# A nanobody against the Caskin-1 SH3 domain

Target, the SH3 domain of rat Caskin-1: SAALQVRATKDYCNNYDLTSLNVKAGDIITVLEQHPDGRWKGCIHDNRTGNDRVGYFPSSLGEAIVK

Starting nanobody, numbered sequentially along the chain: QVQLQESGGGLVQPGGSLRLSCAASGSISGAILMGWYRQTPGNQRELVATITSKGLADYADSLKGRFTISRENAENTVYLQMNSLKPEDTAIYYCKYLILIGPTLARAYWGQGTQVTVSS

Structure prediction before any mutation:
């Protein structure tokens, strides 16, 4: 399989859950935890700051990156 | 600040094995992802293997089966066991820690690299 990364297929934002990861379509998410309920934890690298944002996103959001 | 020190690189014949180690010093209580990357001249660093703080390991597809990433929780050390080495594995190998610096923010720390050379 590919490395533990997925690409977001659509925007995602949940302002009611401060632990959620705000995501735009096309973002590359490194998967940190895969929970059976489909609530995955991941991180997105921010080239402008050099830091990663960390939070939860729905597993259905991401498609596996083939390479 | 966190400092990472790789060791275990060197010259090895094709088919041989090496075990790389990455020891972290400083505060790493927030480490969430650790891994190994490699770089050949003229190319960007490429992922080799990662392991999460929960022990979930992942590998570049071309390397699966020959390389194994592991970690020792008590010593904050990450290892890369490399078996059946080929000349195309020749590269500088870097370790990386991704460490929380806030509740939803993490920073990457990199080692200085260790050279692996596979040559007959």
């Amino acid at each position: 399989s590919a490395a533990l990364q997925v690409r977001a297929t659509k925007d995602y934002c949940n302002n009611y859950d401060l632990t959620s990861l705000n995501v735009k379509a096309g973002d590359i998410i490194t998967v940190l935890e895969q929970h059976p309920d489909g609530r995955w934890k991941g991180c997105i690298h921010d080239n402008r700051t050099g830091n990663d944002r960390v939070g939860y996103f729905p597993s259905s959001l991401g498609e596996a990156i083939v390479k | 600040q966190v400092q990472l020190q790789e060791s275990g690189g060197g010259l090895v014949q094709p088919g041989g094995s090496l075990r790389l180690s990455c020891a972290a010093s400083g505060s790493i209580s927030g480490a969430i992802l650790m891994g190994w990357y490699r770089q050949t001249p003229g190319n960007q660093r490429e992922l080799v293997a990662t392991i999460t703080s929960k022990g979930l390991a992942d590998y570049a597809d071309s390397l699966k089966g020959r390389f194994t990433i592991s970690r020792e929780n008590a010593e904050n050390t990450v290892y890369l066991q490399m078996n059946s080495l080929k000349p195309e594995d020749t590269a500088i190998y870097y370790c990386k820690y991704l460490i929380l610096i806030g509740p939803t923010l993490a920073r990457a720390y990199w080692g200085q690299g260790t050279q692996v050379t596979v040559s007959s």

All structures and binding effects described here are computed estimates that only experiments could confirm.

## CDR3 side chains and CDR2

Trial 1 made L100R in the nanobody's CDR3, where the leucine had packed against target V54. The mutation was expected to hurt binding severely, and the starting design remained the incumbent. No reliable pose emerged. Arginine probably made a poor partner for valine and brought positive charge close to target K41.

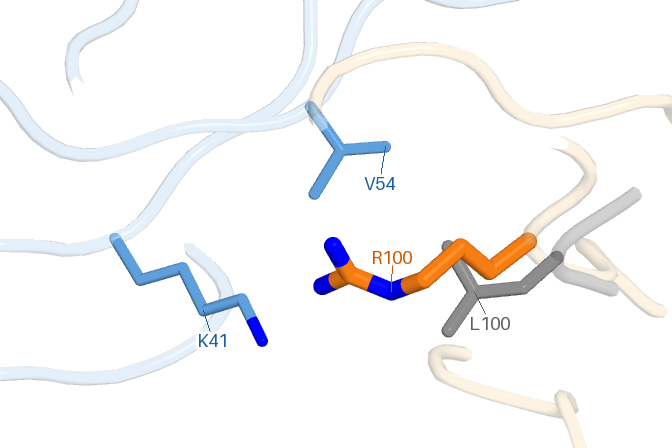
L100R laid onto the earlier design's pose, with the old side chain in gray, the new one in orange and target K41 and V54 in blue. In every panel, a dashed line is a polar contact in that particular model; only those that persist from model to model count as bonds in the text.

Trial 2 combined L56V/L98I. L56 in CDR2 had rested on target L4, and L98 in CDR3 on target D52. The pair was expected to hurt. V56 held no stable contact, I98 only grazed target C43 and D52, and framework D61 lost its hydrogen bond to the backbone of target S1. Both replacements branch close to the backbone and may have lacked leucine's reach.

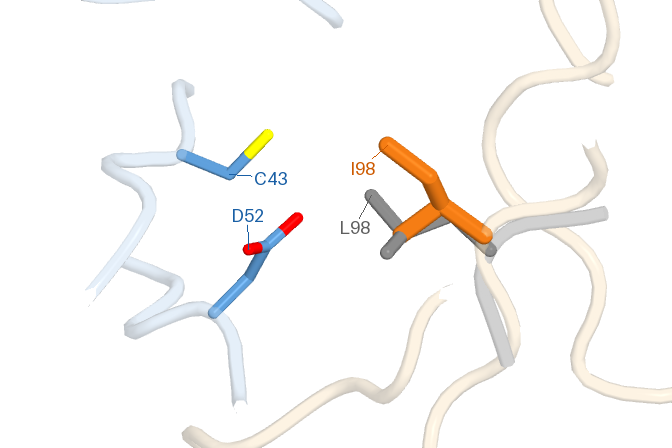
L98I shown with target C43 and D52.

In trial 3, L105V shortened a CDR3 side chain that lay against target N51. This was expected to help, and the variant became the incumbent. V105 still packed on N51, so the contacts offered no clear explanation. Valine favors extended backbones and may have steadied the stretch where binder T104 and A106 formed backbone hydrogen bonds with target V54 and D52.

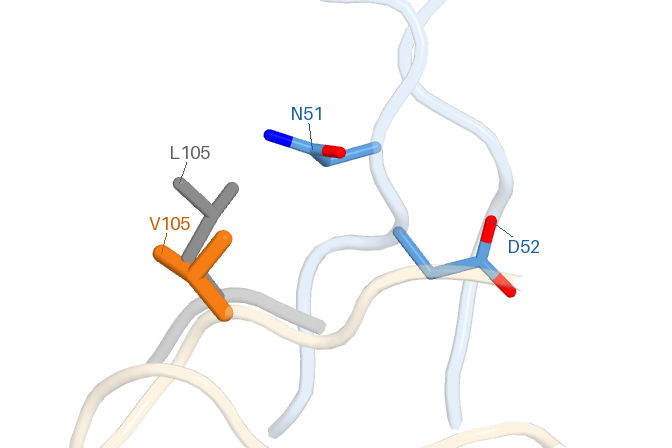
L105V shown with target N51 and D52.

## CDR2 and the CDR3 backbone pairing

Trial 4 enlarged two CDR2 residues with T50F/T52M. Binder T50 had no consistent contact, while T52 packed against target L32. The changes were expected to hurt badly, and they were dropped. The complex could not be modelled with confidence. Extra bulk may have crowded the target strand around L32, though neither mutation could be blamed individually.

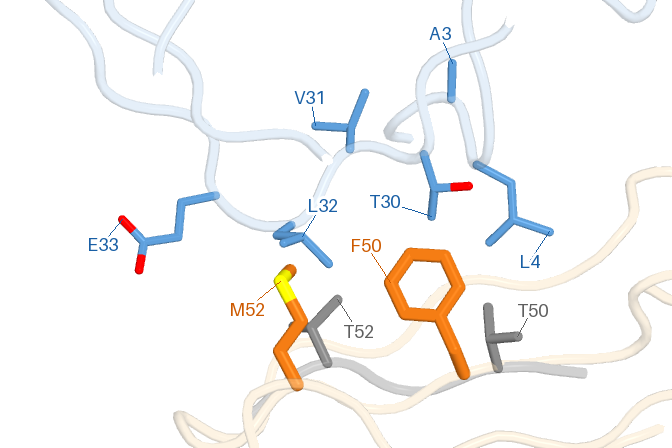
T50F/T52M shown with target A3, L4 and T30 through E33.

Trial 5 tested D58N at a CDR2 residue that sat against target A3 and L4. Binding was expected to suffer, so aspartate stayed. N58 made no lasting contact with the target. Since the two side chains are similar in size, the carboxylate may have mattered, perhaps through attraction to the target's nearby amino terminus.

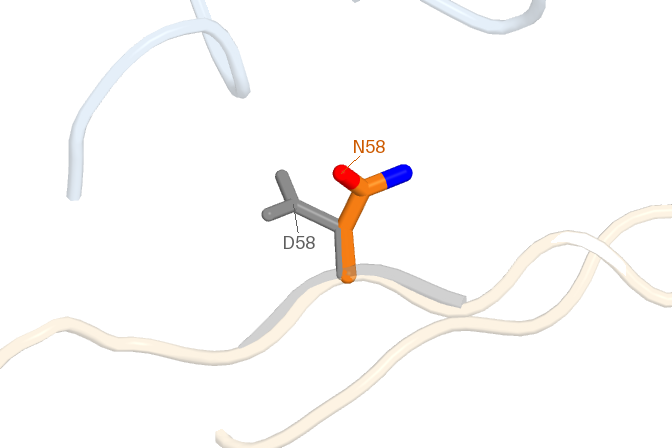
D58N, with the old binder laid onto the new pose and no target residue close enough to be drawn.

Trial 6 introduced A57D/A106L. Binder A57 had only brushed target A2, whereas A106 shared a backbone hydrogen bond with target D52. Together the mutations were expected to hurt greatly, and the incumbent stood. No dependable pose was found, leaving it unclear whether the added charge, the added bulk or both were responsible.

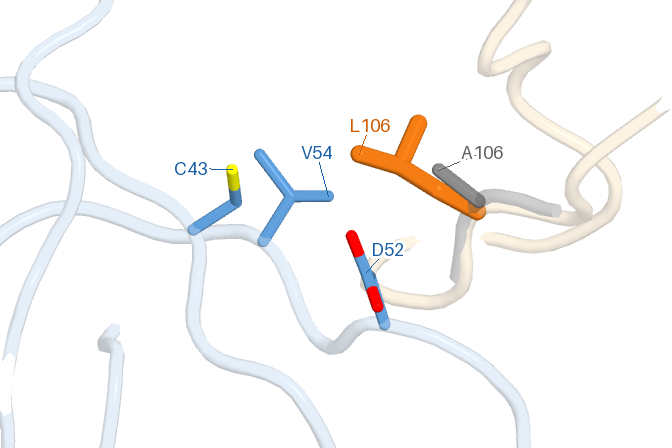
A106L shown with target C43, D52 and V54.

Trial 7 changed the same two alanines, near target A2 and D52, with A57Y/A106L. This version was expected to hurt as well, though less, and was not kept. Y57 skimmed target A2 and L4, while L106 retained the backbone bond and packed on target C43, D52 and V54. Binder T52 gained a hydrogen bond to the backbone of target L32, and L56 gained packing on target V31 and L32. However, binder L98 and L100 lost their hold on D52 and V54, suggesting that the new leucine displaced its neighbors.

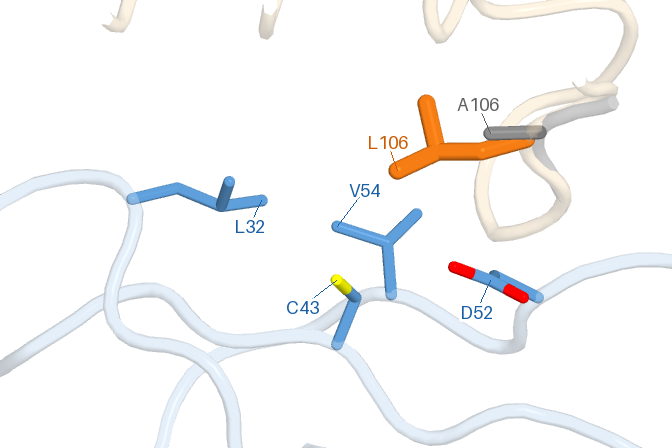
A106L shown with target L32, C43, D52 and V54.

## CDR1 and its CDR3 neighbors

Trial 8 paired I28T/V105L. I28 in CDR1 had no regular target contact, and V105 packed on target N51. The combination was expected to hurt, and both original residues stayed. T28 remained away from the target and L105 still touched N51. Undoing the valine from trial 3 plausibly contributed, although an effect of T28 on the loop could not be excluded.

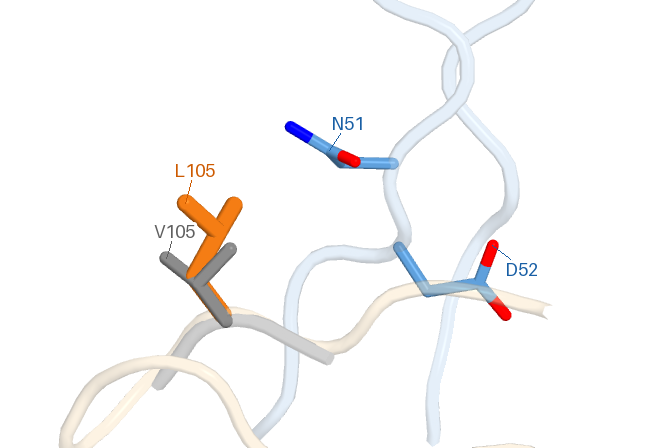
V105L shown with target N51 and D52.

Trial 9 placed aromatic rings at two positions with L33F/L100F. Binder L33 had packed on target L32, and L100 on target V54. The variant was expected to hurt binding heavily and was set aside. It gave no trustworthy pose. At least one rigid ring may have fitted poorly, but the trial could not show which.

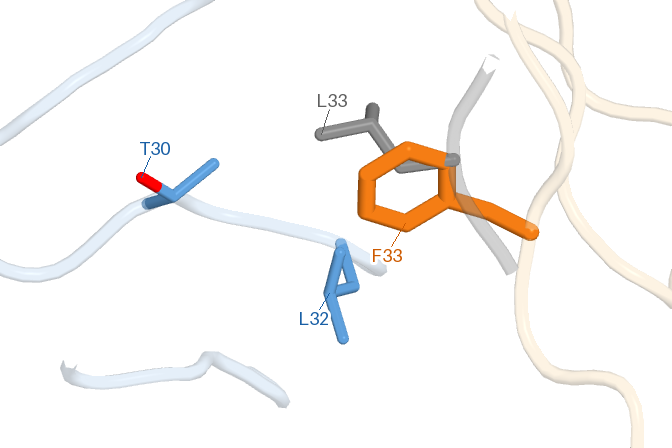
L33F shown with target T30 and L32.

Trial 10 altered CDR1 with I32L/L33R. Binder I32 had touched target L32 and V54, and binder L33 had touched target L32. The pair was expected to help, and it was carried forward in the new incumbent. The leucine at 32 kept both partners, while R33 packed on target T30 as well as L32. Arginine's long, flexible chain may have covered more of the strand while keeping its charge in water, but the two mutations were not tested separately.

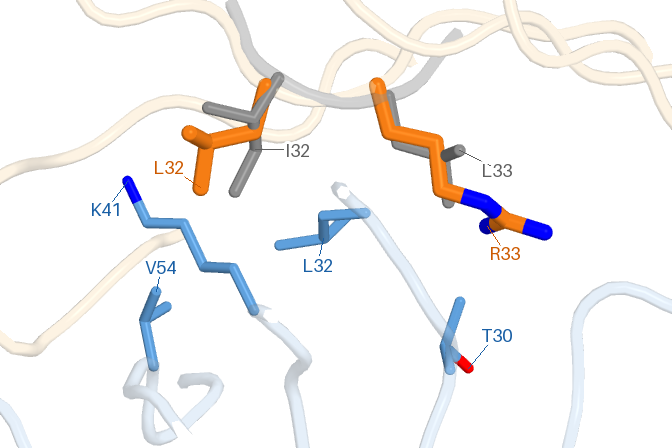
I32L/L33R shown with target T30, L32, K41 and V54.

## The target's amino terminus and the L32–V54 patch

In trial 11, L56E put a charge on the CDR2 residue that packed against target L4. It was expected to hurt sharply, and leucine was retained. E56 found no stable partner, and binder R33 lost target T30, although framework L47 picked up target A2. As with valine earlier, the contact with L4 disappeared, suggesting that this site needed both reach and a nonpolar tip.

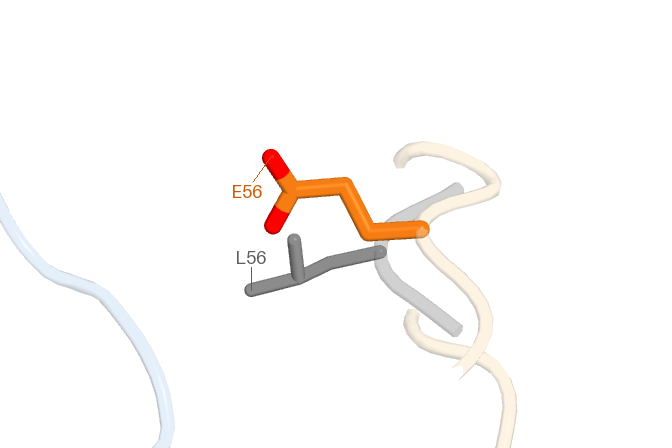
L56E, with the old binder laid onto the new pose and no target residue near enough to be drawn.

Trial 12 made A57L/A106Q. In the incumbent, the backbone of A57 hydrogen-bonded to target S1, and that of A106 to target D52. The mutations were expected to hurt considerably and were discarded. The binder could not be placed reliably. Crowding at 106 would be consistent with the earlier leucine variants, though L57 may also have contributed.

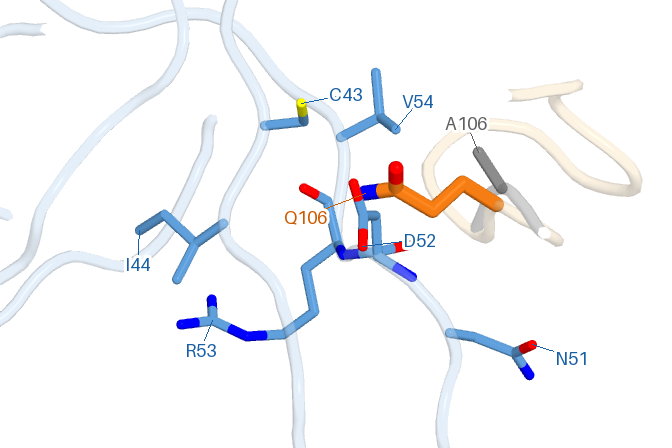
A106Q laid onto the earlier design's pose, with target C43, I44 and N51 through V54.

Trial 13 tried L32R/I101L. Binder L32 lay on target L32 and V54, while I101 in CDR3 made only glancing contact with target N51. The pair was expected to hurt severely, leaving the incumbent unchanged. There was no credible pose to inspect. Charge on a nonpolar patch beside target K41 was a plausible cause, but I101L was not isolated.

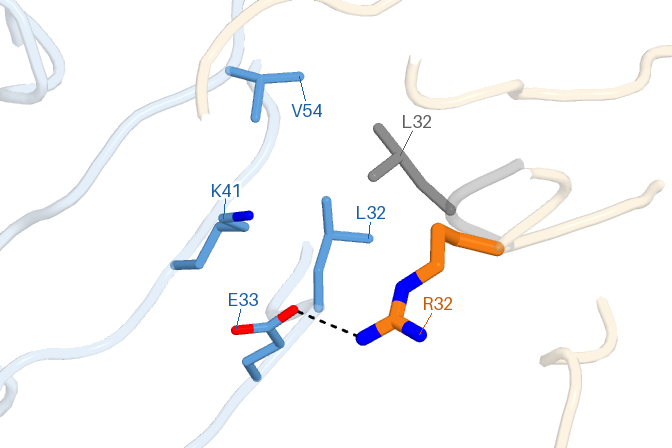
L32R shown with target L32, E33, K41 and V54.

Trial 14 gave the same binder leucine, packed on target L32 and V54, the opposite charge with L32E. This too was expected to hurt, and it was not adopted. E32 formed a salt bridge with target K41 but came close to the like-charged target E33. The bridge apparently could not repay that repulsion and the lost hydrophobic packing.

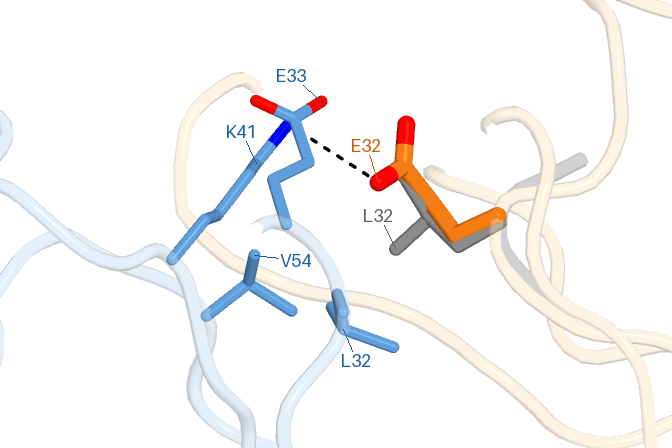
L32E shown with target L32, E33, K41 and V54.

Trial 15 revisited D58N in the current incumbent, where binder D58 only lightly touched target S1 through L4. Again the mutation was expected to hurt, and aspartate remained. This time N58 packed on target A2 and A3, and framework L47 also reached A2. These added contacts did not explain the result, but both trials were consistent with a preference for negative charge here.

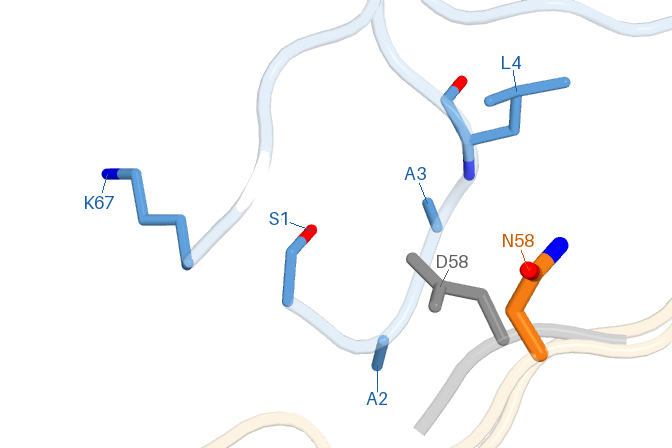
D58N shown with target S1 through L4 and K67.

## CDR2 and CDR3 around target K41 and D52

Trial 16 combined A57I/L100Y. The backbone of binder A57 had bonded to target S1, and L100 had packed on target V54. The mutations were expected to help, and both passed into the new incumbent. Y100 kept the V54 packing and added a hydrogen bond to target K41. I57 had no persistent contact, but binder L56 gained target Q34. Tyrosine can accept a hydrogen bond from lysine, as the arginine and phenylalanine tried earlier cannot. That was an appealing explanation, although the gain belonged to the pair.

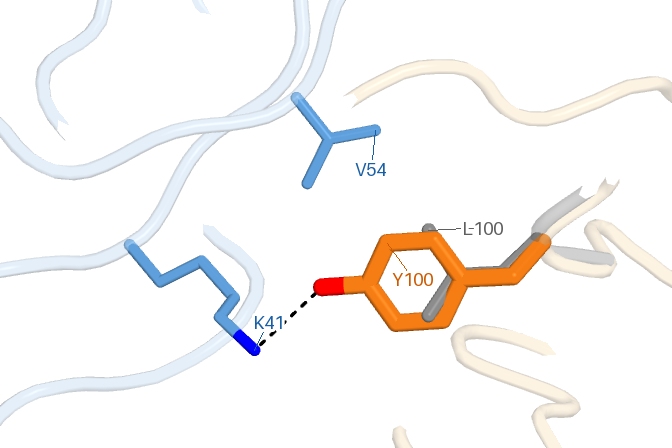
L100Y shown with target K41 and V54.

Trial 17 tested A106L alone, at the residue whose backbone paired with target D52. It was expected to hurt greatly, so alanine stayed. L106 preserved the backbone bond and packed on target C43 and V54, but binder L32 lost V54 and L98 lost D52. Echoing trial 7, the larger side chain seemed to win its contacts at its neighbors' expense.

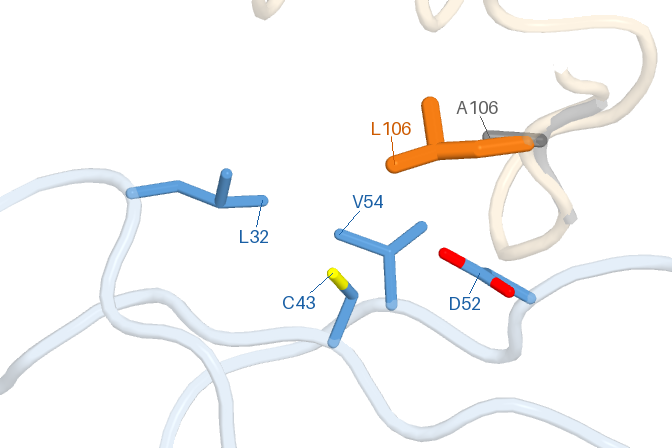
A106L shown with target L32, C43, D52 and V54.

Trial 18 introduced T50K/R107F. Binder T50 had barely reached target L4, while R107 in CDR3 hydrogen-bonded to target N51. The pair was expected to hurt and was not carried forward. K50 only grazed target L4 and T30, F107 only brushed target G50 and N51, and binder R33 lost T30. Phenylalanine could not replace arginine's side-chain hydrogen bonding, and lysine may have disturbed R33.

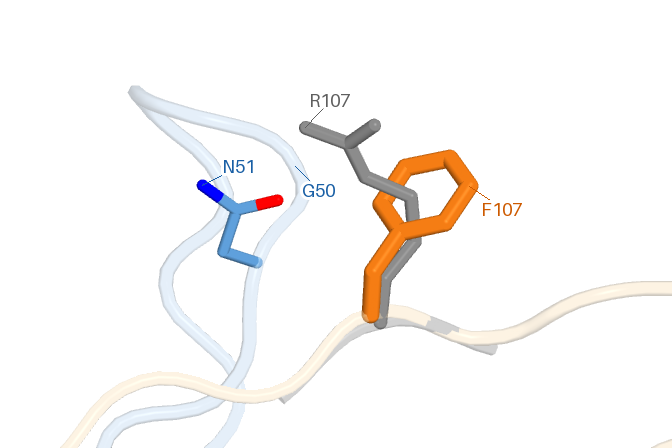
R107F shown with target G50 and N51.

Trial 19 isolated L98I, at the CDR3 leucine resting on target D52. The swap was expected to hurt, and the incumbent was retained. I98 kept only a faint contact with D52, much as in trial 2. Because the two residues are isomers, shape rather than hydrophobicity probably made the difference.

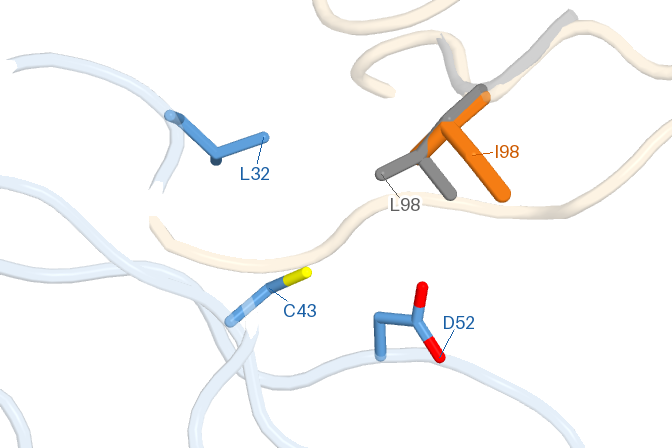
L98I shown with target L32, C43 and D52.

## The interface as a whole

The best design came from trial 16 and carried I32L/L33R/A57I/L100Y/L105V. Its interface was modelled with confidence, and it was predicted to bind far better than the starting nanobody.

Final sequence: QVQLQESGGGLVQPGGSLRLSCAASGSISGALRMGWYRQTPGNQRELVATITSKGLIDYADSLKGRFTISRENAENTVYLQMNSLKPEDTAIYYCKYLIYIGPTVARAYWGQGTQVTVSS

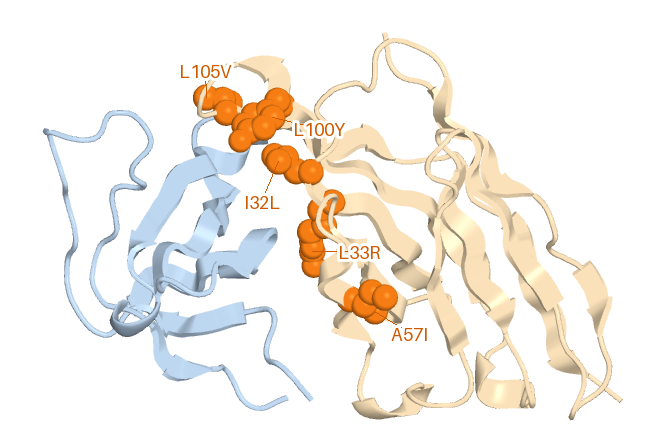
The whole final complex, with the target in pale blue, the binder in pale orange and side chains that differ from the start as orange spheres.

The predictions favored a CDR3 that ran alongside target N51–V54, with backbone hydrogen bonds from binder T104 to V54 and from A106 to D52. Along that stretch they preferred a small alanine at 106, valine at 105, leucine at 98 and a hydrogen-bonding arginine at 107.

On the patch formed by target L32 and V54, the favored binder had a nonpolar leucine at 32, an arginine at 33 reaching target T30, and a tyrosine at 100 covering V54 while bonding to K41. Each of these arrived with a second mutation, so their individual worth remained uncertain. In CDR2, binder T52 packed on target L32 and bonded to its backbone, and K54 lay against target E33. Target L4 was best met by leucine at 56 and aspartate at 58.

The predictions disfavored charge at binder positions 32 and 56, arginine at 100, isoleucine at 98, asparagine at 58 and extra bulk at 106. Larger residues at 50 and 52 also fared poorly, though only in combinations. A new contact, even a salt bridge, was not predicted to pay when it cost the existing packing on target V54.